What a nanobody needs to hold a leucine-rich repeat protein

The target is BspA family leucine-rich repeat surface protein, from Enterocloster.

Target sequence: MWSEMIVTLKPINIGALADWDTGNVTDMSSMFDGCSSLTDLNALINWDTSAVNNMKAMFNGISQLTDTSALNDWDILNTSNFTNMFLNCPSHPEFTKRPGTWDGNGTFIPSA

Starting nanobody, numbered sequentially from its first residue: QVQLQESGGGLVQAGGSLRLSCAASGQNISTFIMGWFRQAPGKEREFVALIGPKGRRTYYADSVQGRFTISRDNAETTVYLQMNSLKPEDTAVYYCAAIGLRLGGGPALRLYWGQGTQVTVSS

Here is the predicted structure of the unmutated complex.
């Protein structure tokens, strides 16, 4: 499933995802893992992430991802797993709704 | 569980038109991103067209831009591909795809494929 999903999404603009109703999604782990042609995440700016618990490796390996600011205002208060969310990415967001720091493996570590 | 069945394929002369249909069953597709892909013999499956869940946003491969139109009718749970100005290089098996969000446990994305319908464009 994940390898087929990566092949399917790689050649397309993720703008088609902008209108998805994400408010009931609880697991976004590895959703864009290996989507190496992406340079920004602007299509995702209005996603409702308030129900998401798991974002493990969500953007792992996107070596061209130089602008992650679209995610800054995501509601990630319910997320408990940020492991390697931006591993092997040149940038990560600066979350505005939850204090924390980023480690060297692209994992967000909430302050408490 | 989503099941997808394509129809409308066939043999057509270059310059002609065909309209493909993809009927969905098992789940309502109104929340799914829907698309068309194609595969010629000996080649990898390639992207053709994509349409967002609300039908507002459409995307096309460069090779079909301006000739093909994707649309959807969520009330009838059907996705269409209008193919105009067909060329021999459009010859392929055309697959409908549905990309959905998983609610609850497990990874967020689910991908479903149809069985395919043959389109043959003769010169």
């Amino acid at each position: 499933m994940w390898s087929e999903m990566i092949v399917t999404l790689k050649p397309i603009n993720i703008g088609a995802l902008a209108d998805w109703d994400t408010g009931n999604v609880t697991d976004m782990s590895s959703m864009f893992d290996g989507c190496s042609s992406l340079t920004d995440l602007n299509a995702l700016i209005n996603w409702d992430t308030s129900a998401v618990n798991n974002m493990k490796a969500m953007f792992n390996g996107i070596s061209q991802l130089t602008d992650t600011s679209a995610l800054n205002d995501w509601d990630i208060l319910n997320t408990s797993n940020f492991t390697n969310m931006f591993l092997n990415c040149p940038s990560h967001p600066e979350f505005t709704k939850r204090p924390g720091t980023w480690d060297g493996n692209g994992t967000f570590i909430p302050s408490a | 569980q989503v099941q997808l069945q394509e129809s409308g394929g066939g043999l057509v002369q270059a310059g002609g038109s065909l309209r493909l249909s993809c009927a969905a069953s098992g789940q309502n597709i109104s929340t799914f991103i829907m698309g068309w892909f194609r595969q010629a013999p000996g080649k990898e499956r390639e992207f053709v067209a994509l349409i967002g869940p609300k039908g507002r946003r459409t995307y096309y491969a460069d090779s079909v831009q301006g000739r093909f139109t994707i649309s959807r009718d969520n009330a009838e749970t059907t996705v269409y591909l209008q193919m105009n100005s067909l060329k021999p290089e459009d010859t392929a098996v055309y697959y409908c795809a549905a990309i959905g969000l998983r609610l609850g446990g497990g990874p967020a994305l689910r991908l479903y494929w149809g069985q395919g319908t043959q389109v043959t464009v003769s010169s």

Every structure and every outcome below is computed by a model, and none has been confirmed by experiment.

1. The first round makes one substitution in CDR1, T31N. In the starting design, the backbone of Thr31 hydrogen-bonds to the target's Trp20, while its side chain adds no listed contact. Could you estimate whether T31N strengthens, weakens or preserves binding to the target?
Prediction: Strengthens it, by a large margin, and T31N becomes the current lead. Asn31 keeps the backbone bond to Trp20, and its side chain now hydrogen-bonds to the backbone of the target's Asp21 and rests against that residue. The likely reason is the amide, a polar group that reaches a partner Thr31 did not.

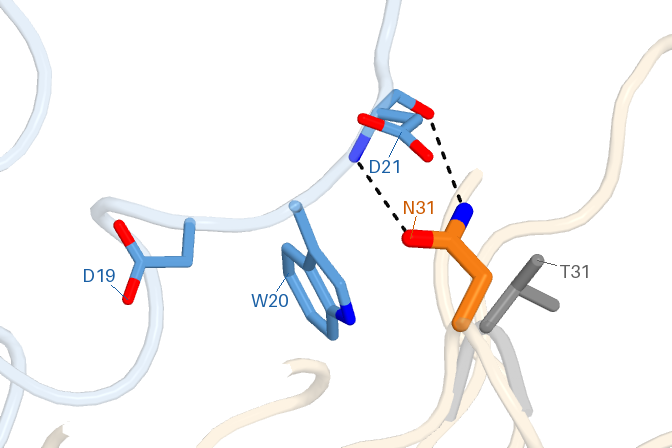
T31N in close-up, with the old side chain in gray, the new one in orange and the target's Asp19, Trp20 and Asp21 in blue. Here and below, any dashes link polar atoms that lie close in one sampled model; a bond that most other predictions lack is treated as absent in the text.

2. This round pairs P53N in CDR2 with L103E in CDR3. Pro53 lies against the target's Asp19 and Trp20. Leu103 touches the target's Asn24, and its backbone hydrogen-bonds with Thr26. Is binding to the target enhanced by the pair?
Prediction: Yes, enhanced, and both substitutions are carried forward. The side chain of Asn53 hydrogen-bonds to the backbone of Asp19 and Trp20. Glu103 still touches Asn24 but loses the backbone bonds to Thr26, one of which neighboring Gly104 takes up. The new polar contacts of Asn53 probably help, though the pair was not separated, so neither change can claim the gain.

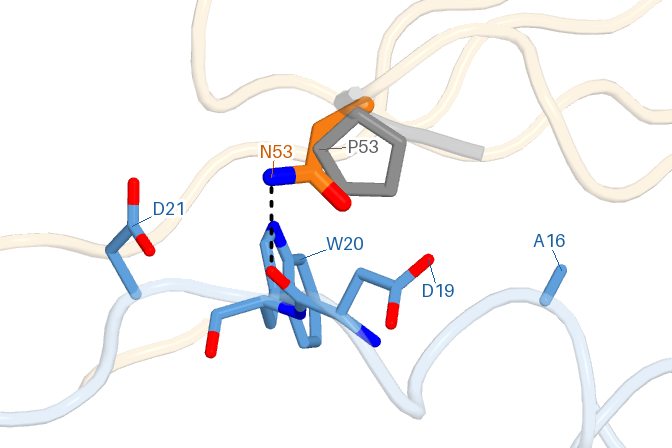
P53N in close-up, with the target's Ala16, Asp19, Trp20 and Asp21.

3. The next substitution is I99M, in CDR3. Ile99 is a greasy side chain set against the target's Met5 and Trp20. What does the exchange do to binding?
Prediction: Binding is essentially unaltered, so the current lead keeps Ile99. Met99 holds both contacts and adds Trp2 of the target. One hydrophobic side chain replaces another, which probably explains the small effect.

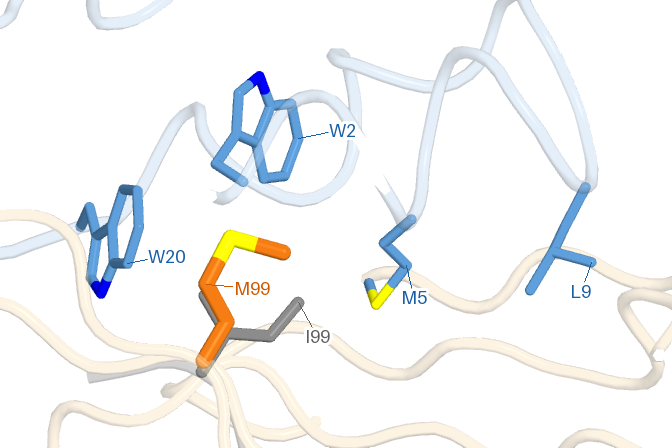
I99M in close-up, with the target's Trp2, Met5, Leu9 and Trp20.

4. K54R changes one basic residue of CDR2 for another. Lys54 lies along the target's Asp19 and forms a salt bridge with Asp21. Does the swap strengthen, weaken or preserve binding?
Prediction: Preserves it, by this estimate, and the lead stays with Lys54. Arg54 repeats both contacts, although nearby Leu50 loses its touch on the target's Asn13. The positive charge is what the two residues share, and it seems to be what matters here.

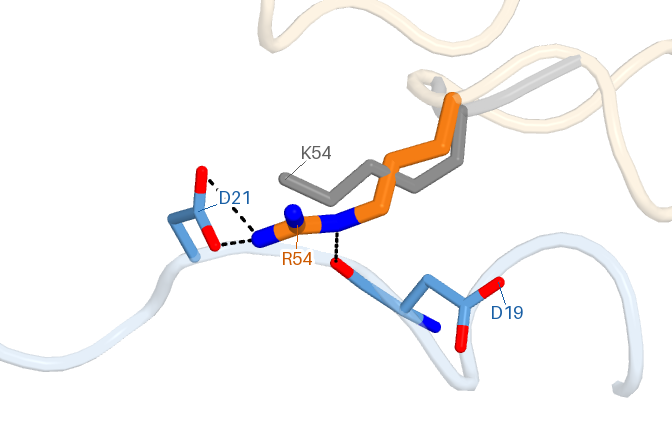
K54R in close-up, with the target's Asp19 and Asp21.

5. Four substitutions arrive together: L50S and N53I in CDR2, R102N and E103M in CDR3. Leu50 touches the target's Leu9, Asn13 and Ala16. Asn53 hydrogen-bonds to the backbone of Asp19 and Trp20, Arg102 only grazes Val25, and Glu103 lies against Asn24. Is binding enhanced by this set?
Prediction: No, diminished, and the current lead stands. Ser50 reaches only Ile12. Ile53 still covers Asp19 and Trp20 but makes no hydrogen bonds, Asn102 changes little, and Met103 adds Val25. Lys54 also loses its salt bridge with Asp21. Lost polar bonding is a plausible cause, but the four changes cannot be told apart.

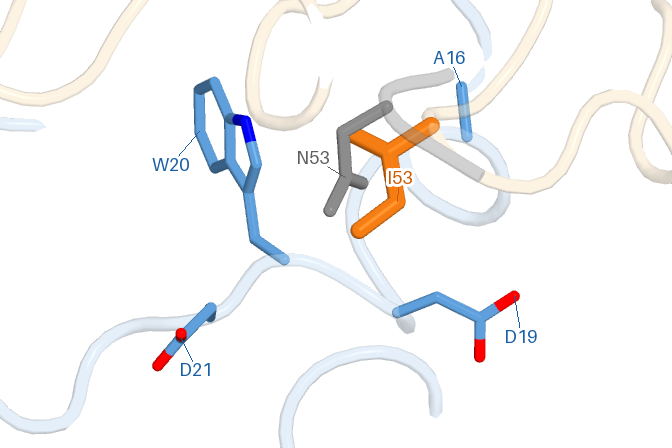
N53I in close-up, with the target's Ala16, Asp19, Trp20 and Asp21.

6. Late in CDR3, this round combines R110Y and L111D. Arg110 has no steady contact with the target, while Leu111 rests against Met5. What is the consequence for binding?
Prediction: Unaltered binding, to a close approximation, so neither substitution is kept. Tyr110 still finds no steady partner. Asp111 gives up Met5, but its side chain hydrogen-bonds to the backbone of the target's Glu4. Binder Phe37 now touches Met5, and Gly104 loses its backbone bond to Thr26. Gains and losses may simply cancel.

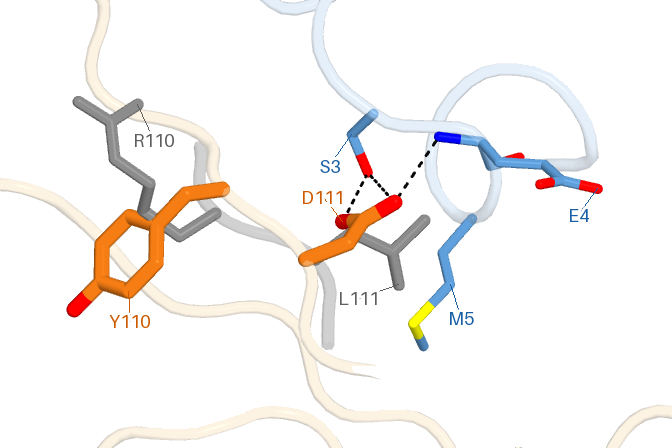
L111D and R110Y in close-up, with the target's Ser3, Glu4 and Met5.

7. G52I places a branched, greasy side chain in CDR2 where there was none. Gly52 comes only marginally near the target's Ala16. Could you estimate whether the change strengthens, weakens or preserves binding?
Prediction: Weakens it, by a large margin, and Gly52 stays in the lead. Ile52 does gain contact with Ile12 and Ala16. Elsewhere, however, Asn31 loses its side-chain contacts with Asp21, and Ile33 loses Ala16. The added bulk probably disturbs a close fit.

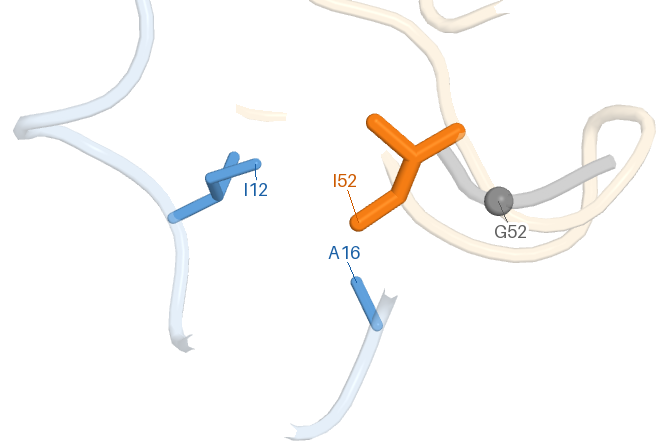
G52I in close-up, with the target's Ile12 and Ala16.

8. Four positions change at once: N31D in CDR1, G52Q and K54N in CDR2, L101E in CDR3. Asn31 bonds to Trp20 and Asp21, Gly52 is near Ala16, Lys54 pairs with Asp21, and Leu101 lies against the target's Trp20, Thr22 and Val25. Is binding enhanced?
Prediction: No, strongly diminished, and the lead is unchanged. The model finds no dependable placement for this variant, so there are no new contacts to compare. One reasonable suspicion is charge: the set adds two acidic groups and removes a basic one near the acidic Asp19 and Asp21. No single substitution can be blamed.

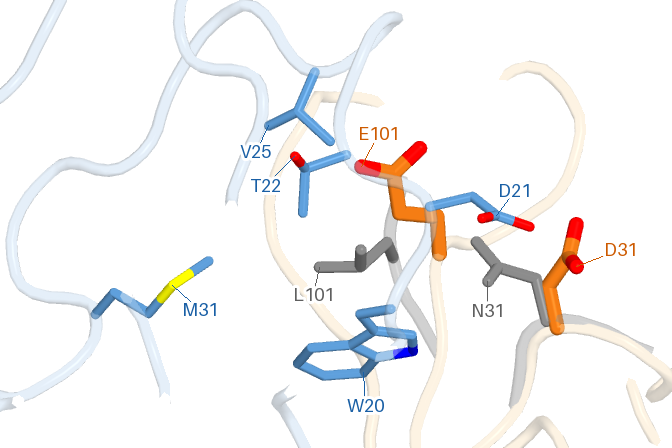
L101E and N31D laid onto the earlier design's pose, with the target's Trp20, Asp21, Thr22, Val25 and Met31.

9. Y59T trims a large aromatic residue of CDR2 to a small polar one. Tyr59 spreads over the target's Ile12, Asn13, Gly15 and Ala16. What happens to binding?
Prediction: It is essentially unaltered, and the current lead keeps Tyr59. Thr59 touches only Asn13, and binder Phe47 and Leu50 both lose that same residue. The contact losses would suggest a penalty, so they do not explain this result.

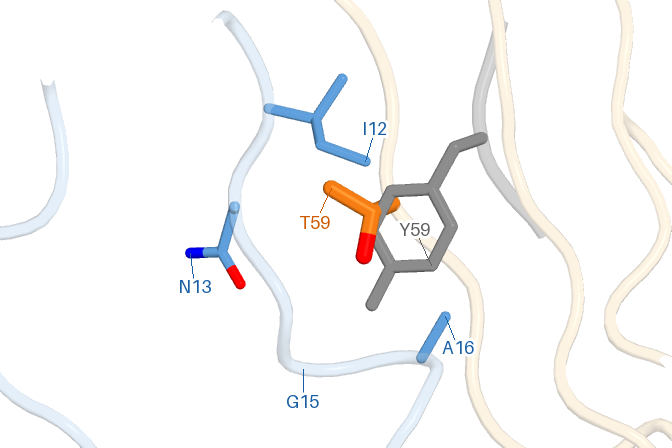
Y59T in close-up, with the target's Ile12, Asn13, Gly15 and Ala16.

10. This set joins N31T and I33V in CDR1 with N53P and R57Y in CDR2. Asn31 and Asn53 both hydrogen-bond through their side chains to the target's backbone. Ile33 sits against Ala16, Leu17 and Trp20, and Arg57 touches Ala18 and forms a salt bridge with Asp19. Does the set strengthen, weaken or preserve binding?
Prediction: Weakens it, by this estimate, and the lead remains. Val33 keeps every contact of Ile33. Thr31 and Pro53 lose the side-chain hydrogen bonds, and Tyr57 still touches Ala18 and Asp19 but cannot form the salt bridge. Lost polar and charged contacts are the likely cause, with the shares unknown.

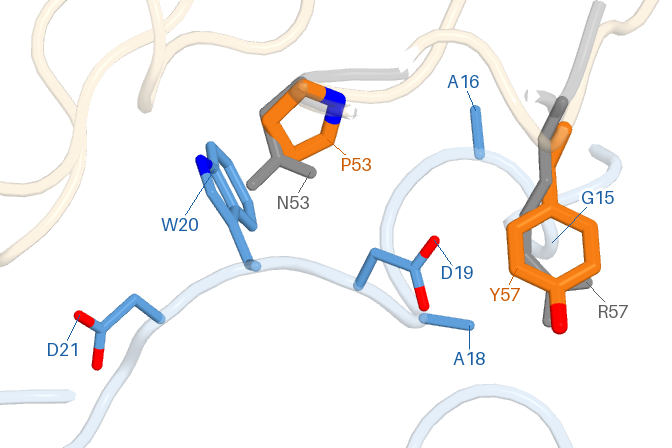
R57Y and N53P in close-up, with the target's Gly15, Ala16, Ala18, Asp19, Trp20 and Asp21.

11. N31F in CDR1 is joined by Y59V in CDR2. Asn31 holds Trp20 through its backbone and Asp21 through its side chain, while Tyr59 covers Ile12, Asn13, Gly15 and Ala16. Is binding enhanced by the two together?
Prediction: No, diminished by a wide margin, and both are dropped. Phe31 keeps only the backbone bond to Trp20, and Val59 touches only Asn13. Phenylalanine's side chain cannot hydrogen-bond as asparagine's does, which may account for part of the loss. The pair leaves the division open.

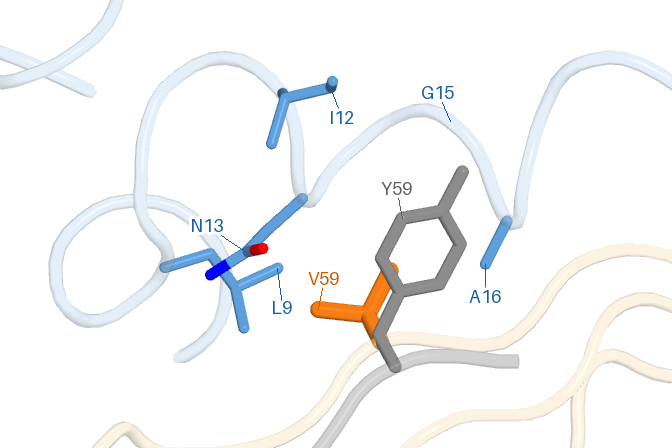
Y59V in close-up, with the target's Leu9, Ile12, Asn13, Gly15 and Ala16.

12. Four CDR3 substitutions come together: I99M, G104Y, R110Y and L111D. Ile99 rests against Met5 and Trp20, Gly104 hydrogen-bonds to Thr26 through its backbone, Arg110 has no steady contact, and Leu111 touches Met5. What does the combination do to binding?
Prediction: Enhanced binding, and all four enter the current lead. Met99 adds Ile6 to its contacts. Tyr104 only skims Thr26, and Tyr110 remains without a steady partner. Asp111 now hydrogen-bonds to Ser3 and to the backbone of Glu4 and Met5, while binder Arg45 gains a salt bridge with Glu4. The added polar contacts may help. Since I99M alone and R110Y with L111D were each neutral earlier, the gain could come from G104Y or from the combination.

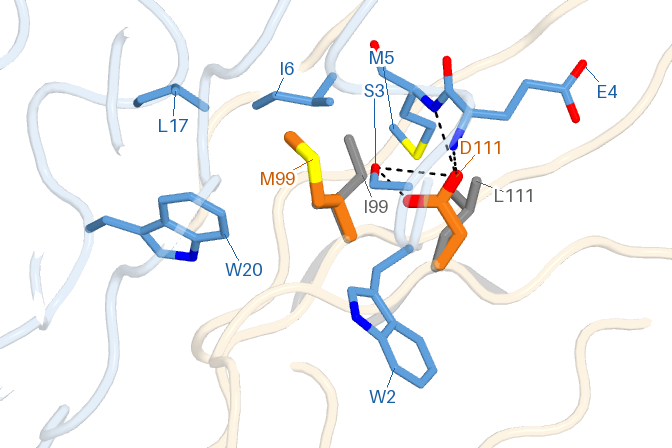
I99M and L111D in close-up, with the target's Trp2, Ser3, Glu4, Met5, Ile6, Leu17 and Trp20.

13. L101N is a single exchange in CDR3, greasy for polar at nearly the same size. Leu101 lies against the target's Trp20, Thr22 and Val25. Could you estimate its effect on binding?
Prediction: Weakens it, by a large margin, so Leu101 stays. The model gives no reliable placement, leaving no new contacts to read. The likely reason is that a polar amide is a poor substitute for a hydrophobic side chain against Trp20 and Val25.

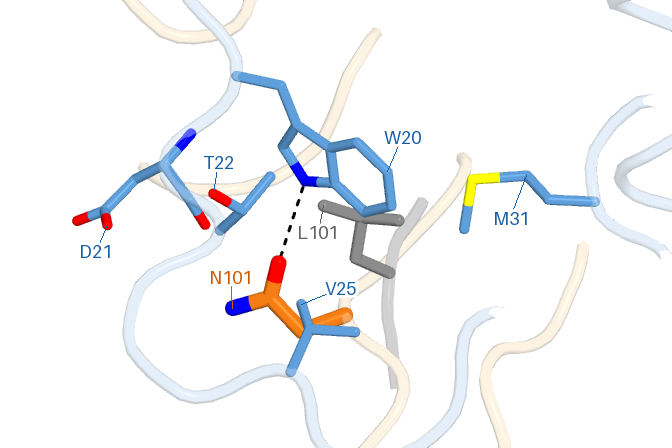
L101N in close-up, with the target's Trp20, Asp21, Thr22, Val25 and Met31.

14. Here G35K in CDR1, L50Y in CDR2, and M99F and R102S in CDR3 are tried as one. Gly35 comes just within reach of Met5, Leu50 touches Asn13 and Ala16, Met99 touches Met5, Ile6 and Trp20, and Arg102 grazes Val25. Is binding enhanced?
Prediction: No, greatly diminished, and the lead is untouched. Again no trustworthy pose emerges, so contacts cannot explain the loss. Putting a long, charged lysine near greasy Met5 is one possible cause among four.

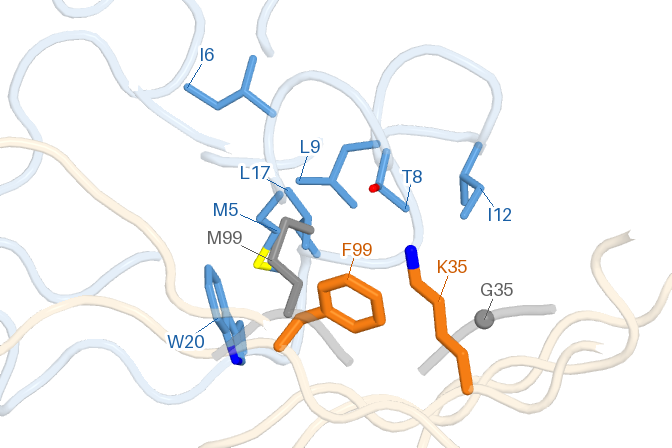
M99F and G35K in close-up, with the target's Met5, Ile6, Thr8, Leu9, Ile12, Leu17 and Trp20.

15. E103I tests one CDR3 position alone. Glu103 lies against the target's Asn24. Does a greasy residue there strengthen, weaken or preserve binding?
Prediction: Weakens it, by this estimate, and Glu103 is retained. Ile103 still touches Asn24 and even gains a backbone hydrogen bond to Thr26, so the contact list alone does not show the loss. A charged side chain may simply suit polar Asn24 better than a hydrophobic one.

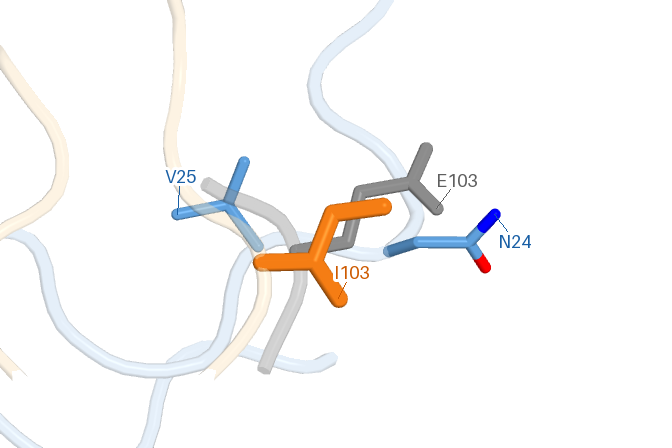
E103I in close-up, with the target's Asn24 and Val25.

16. M99W puts a large aromatic ring in CDR3. Met99 rests against Met5, Ile6 and Trp20 of the target. What is the consequence for binding?
Prediction: Reduced binding, so Met99 stays. Trp99 keeps Met5 and Trp20 but loses Ile6. Around it, Phe37 loses Thr8, Arg45 loses its salt bridge with Glu4, and Ala97 loses Met5. The ring is probably too bulky for this spot.

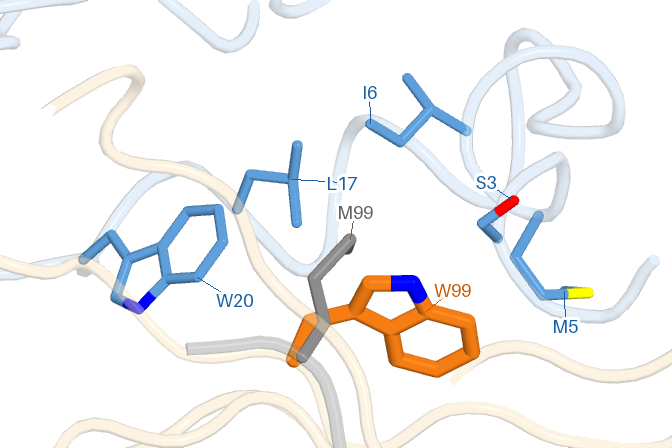
M99W in close-up, with the target's Ser3, Met5, Ile6, Leu17 and Trp20.

The best design overall is therefore the one from round 12, predicted to bind far better than the start. It carries T31N, P53N, I99M, L103E, G104Y, R110Y and L111D.

Final sequence: QVQLQESGGGLVQAGGSLRLSCAASGQNISNFIMGWFRQAPGKEREFVALIGNKGRRTYYADSVQGRFTISRDNAETTVYLQMNSLKPEDTAVYYCAAMGLREYGGPALYDYWGQGTQVTVSS

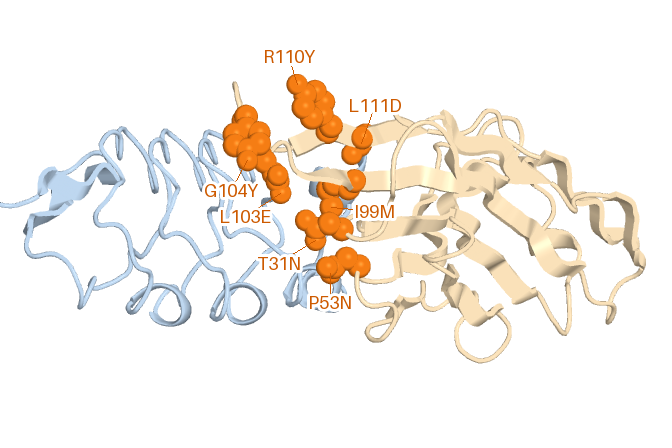
The whole final complex, with the target in pale blue, the binder in pale orange and the side chains that differ from the start as orange spheres.

What this target wants from a binder

The predictions favor a greasy center with polar and charged contacts around it. At the center is the target's Trp20. Leu101 should stay hydrophobic, since asparagine alone is heavily penalized there. Position 99 accepts isoleucine or methionine but not tryptophan.

Position 31 favors asparagine, whose side chain reaches the backbone of Asp21. Asparagine at 53 looks useful in the same way, though it was only ever tested alongside other changes. Near the acidic Asp19 and Asp21, a basic residue suits position 54, where lysine and arginine do equally well. Arg57 probably belongs there too, but its only replacement came within a losing group. Position 103 favors glutamate over isoleucine. Asp111 offers good polar contacts near Ser3 and Glu4, yet its own share of the gain is unproven, as is that of Tyr104.

The predictions advise against a bulky side chain at Gly52 and against greasy replacements at 103. Added acid near Asp19 and Asp21 is also suspect, though never tested alone. Tyr59 tolerates threonine, so a wide contact area is no guarantee that a residue matters.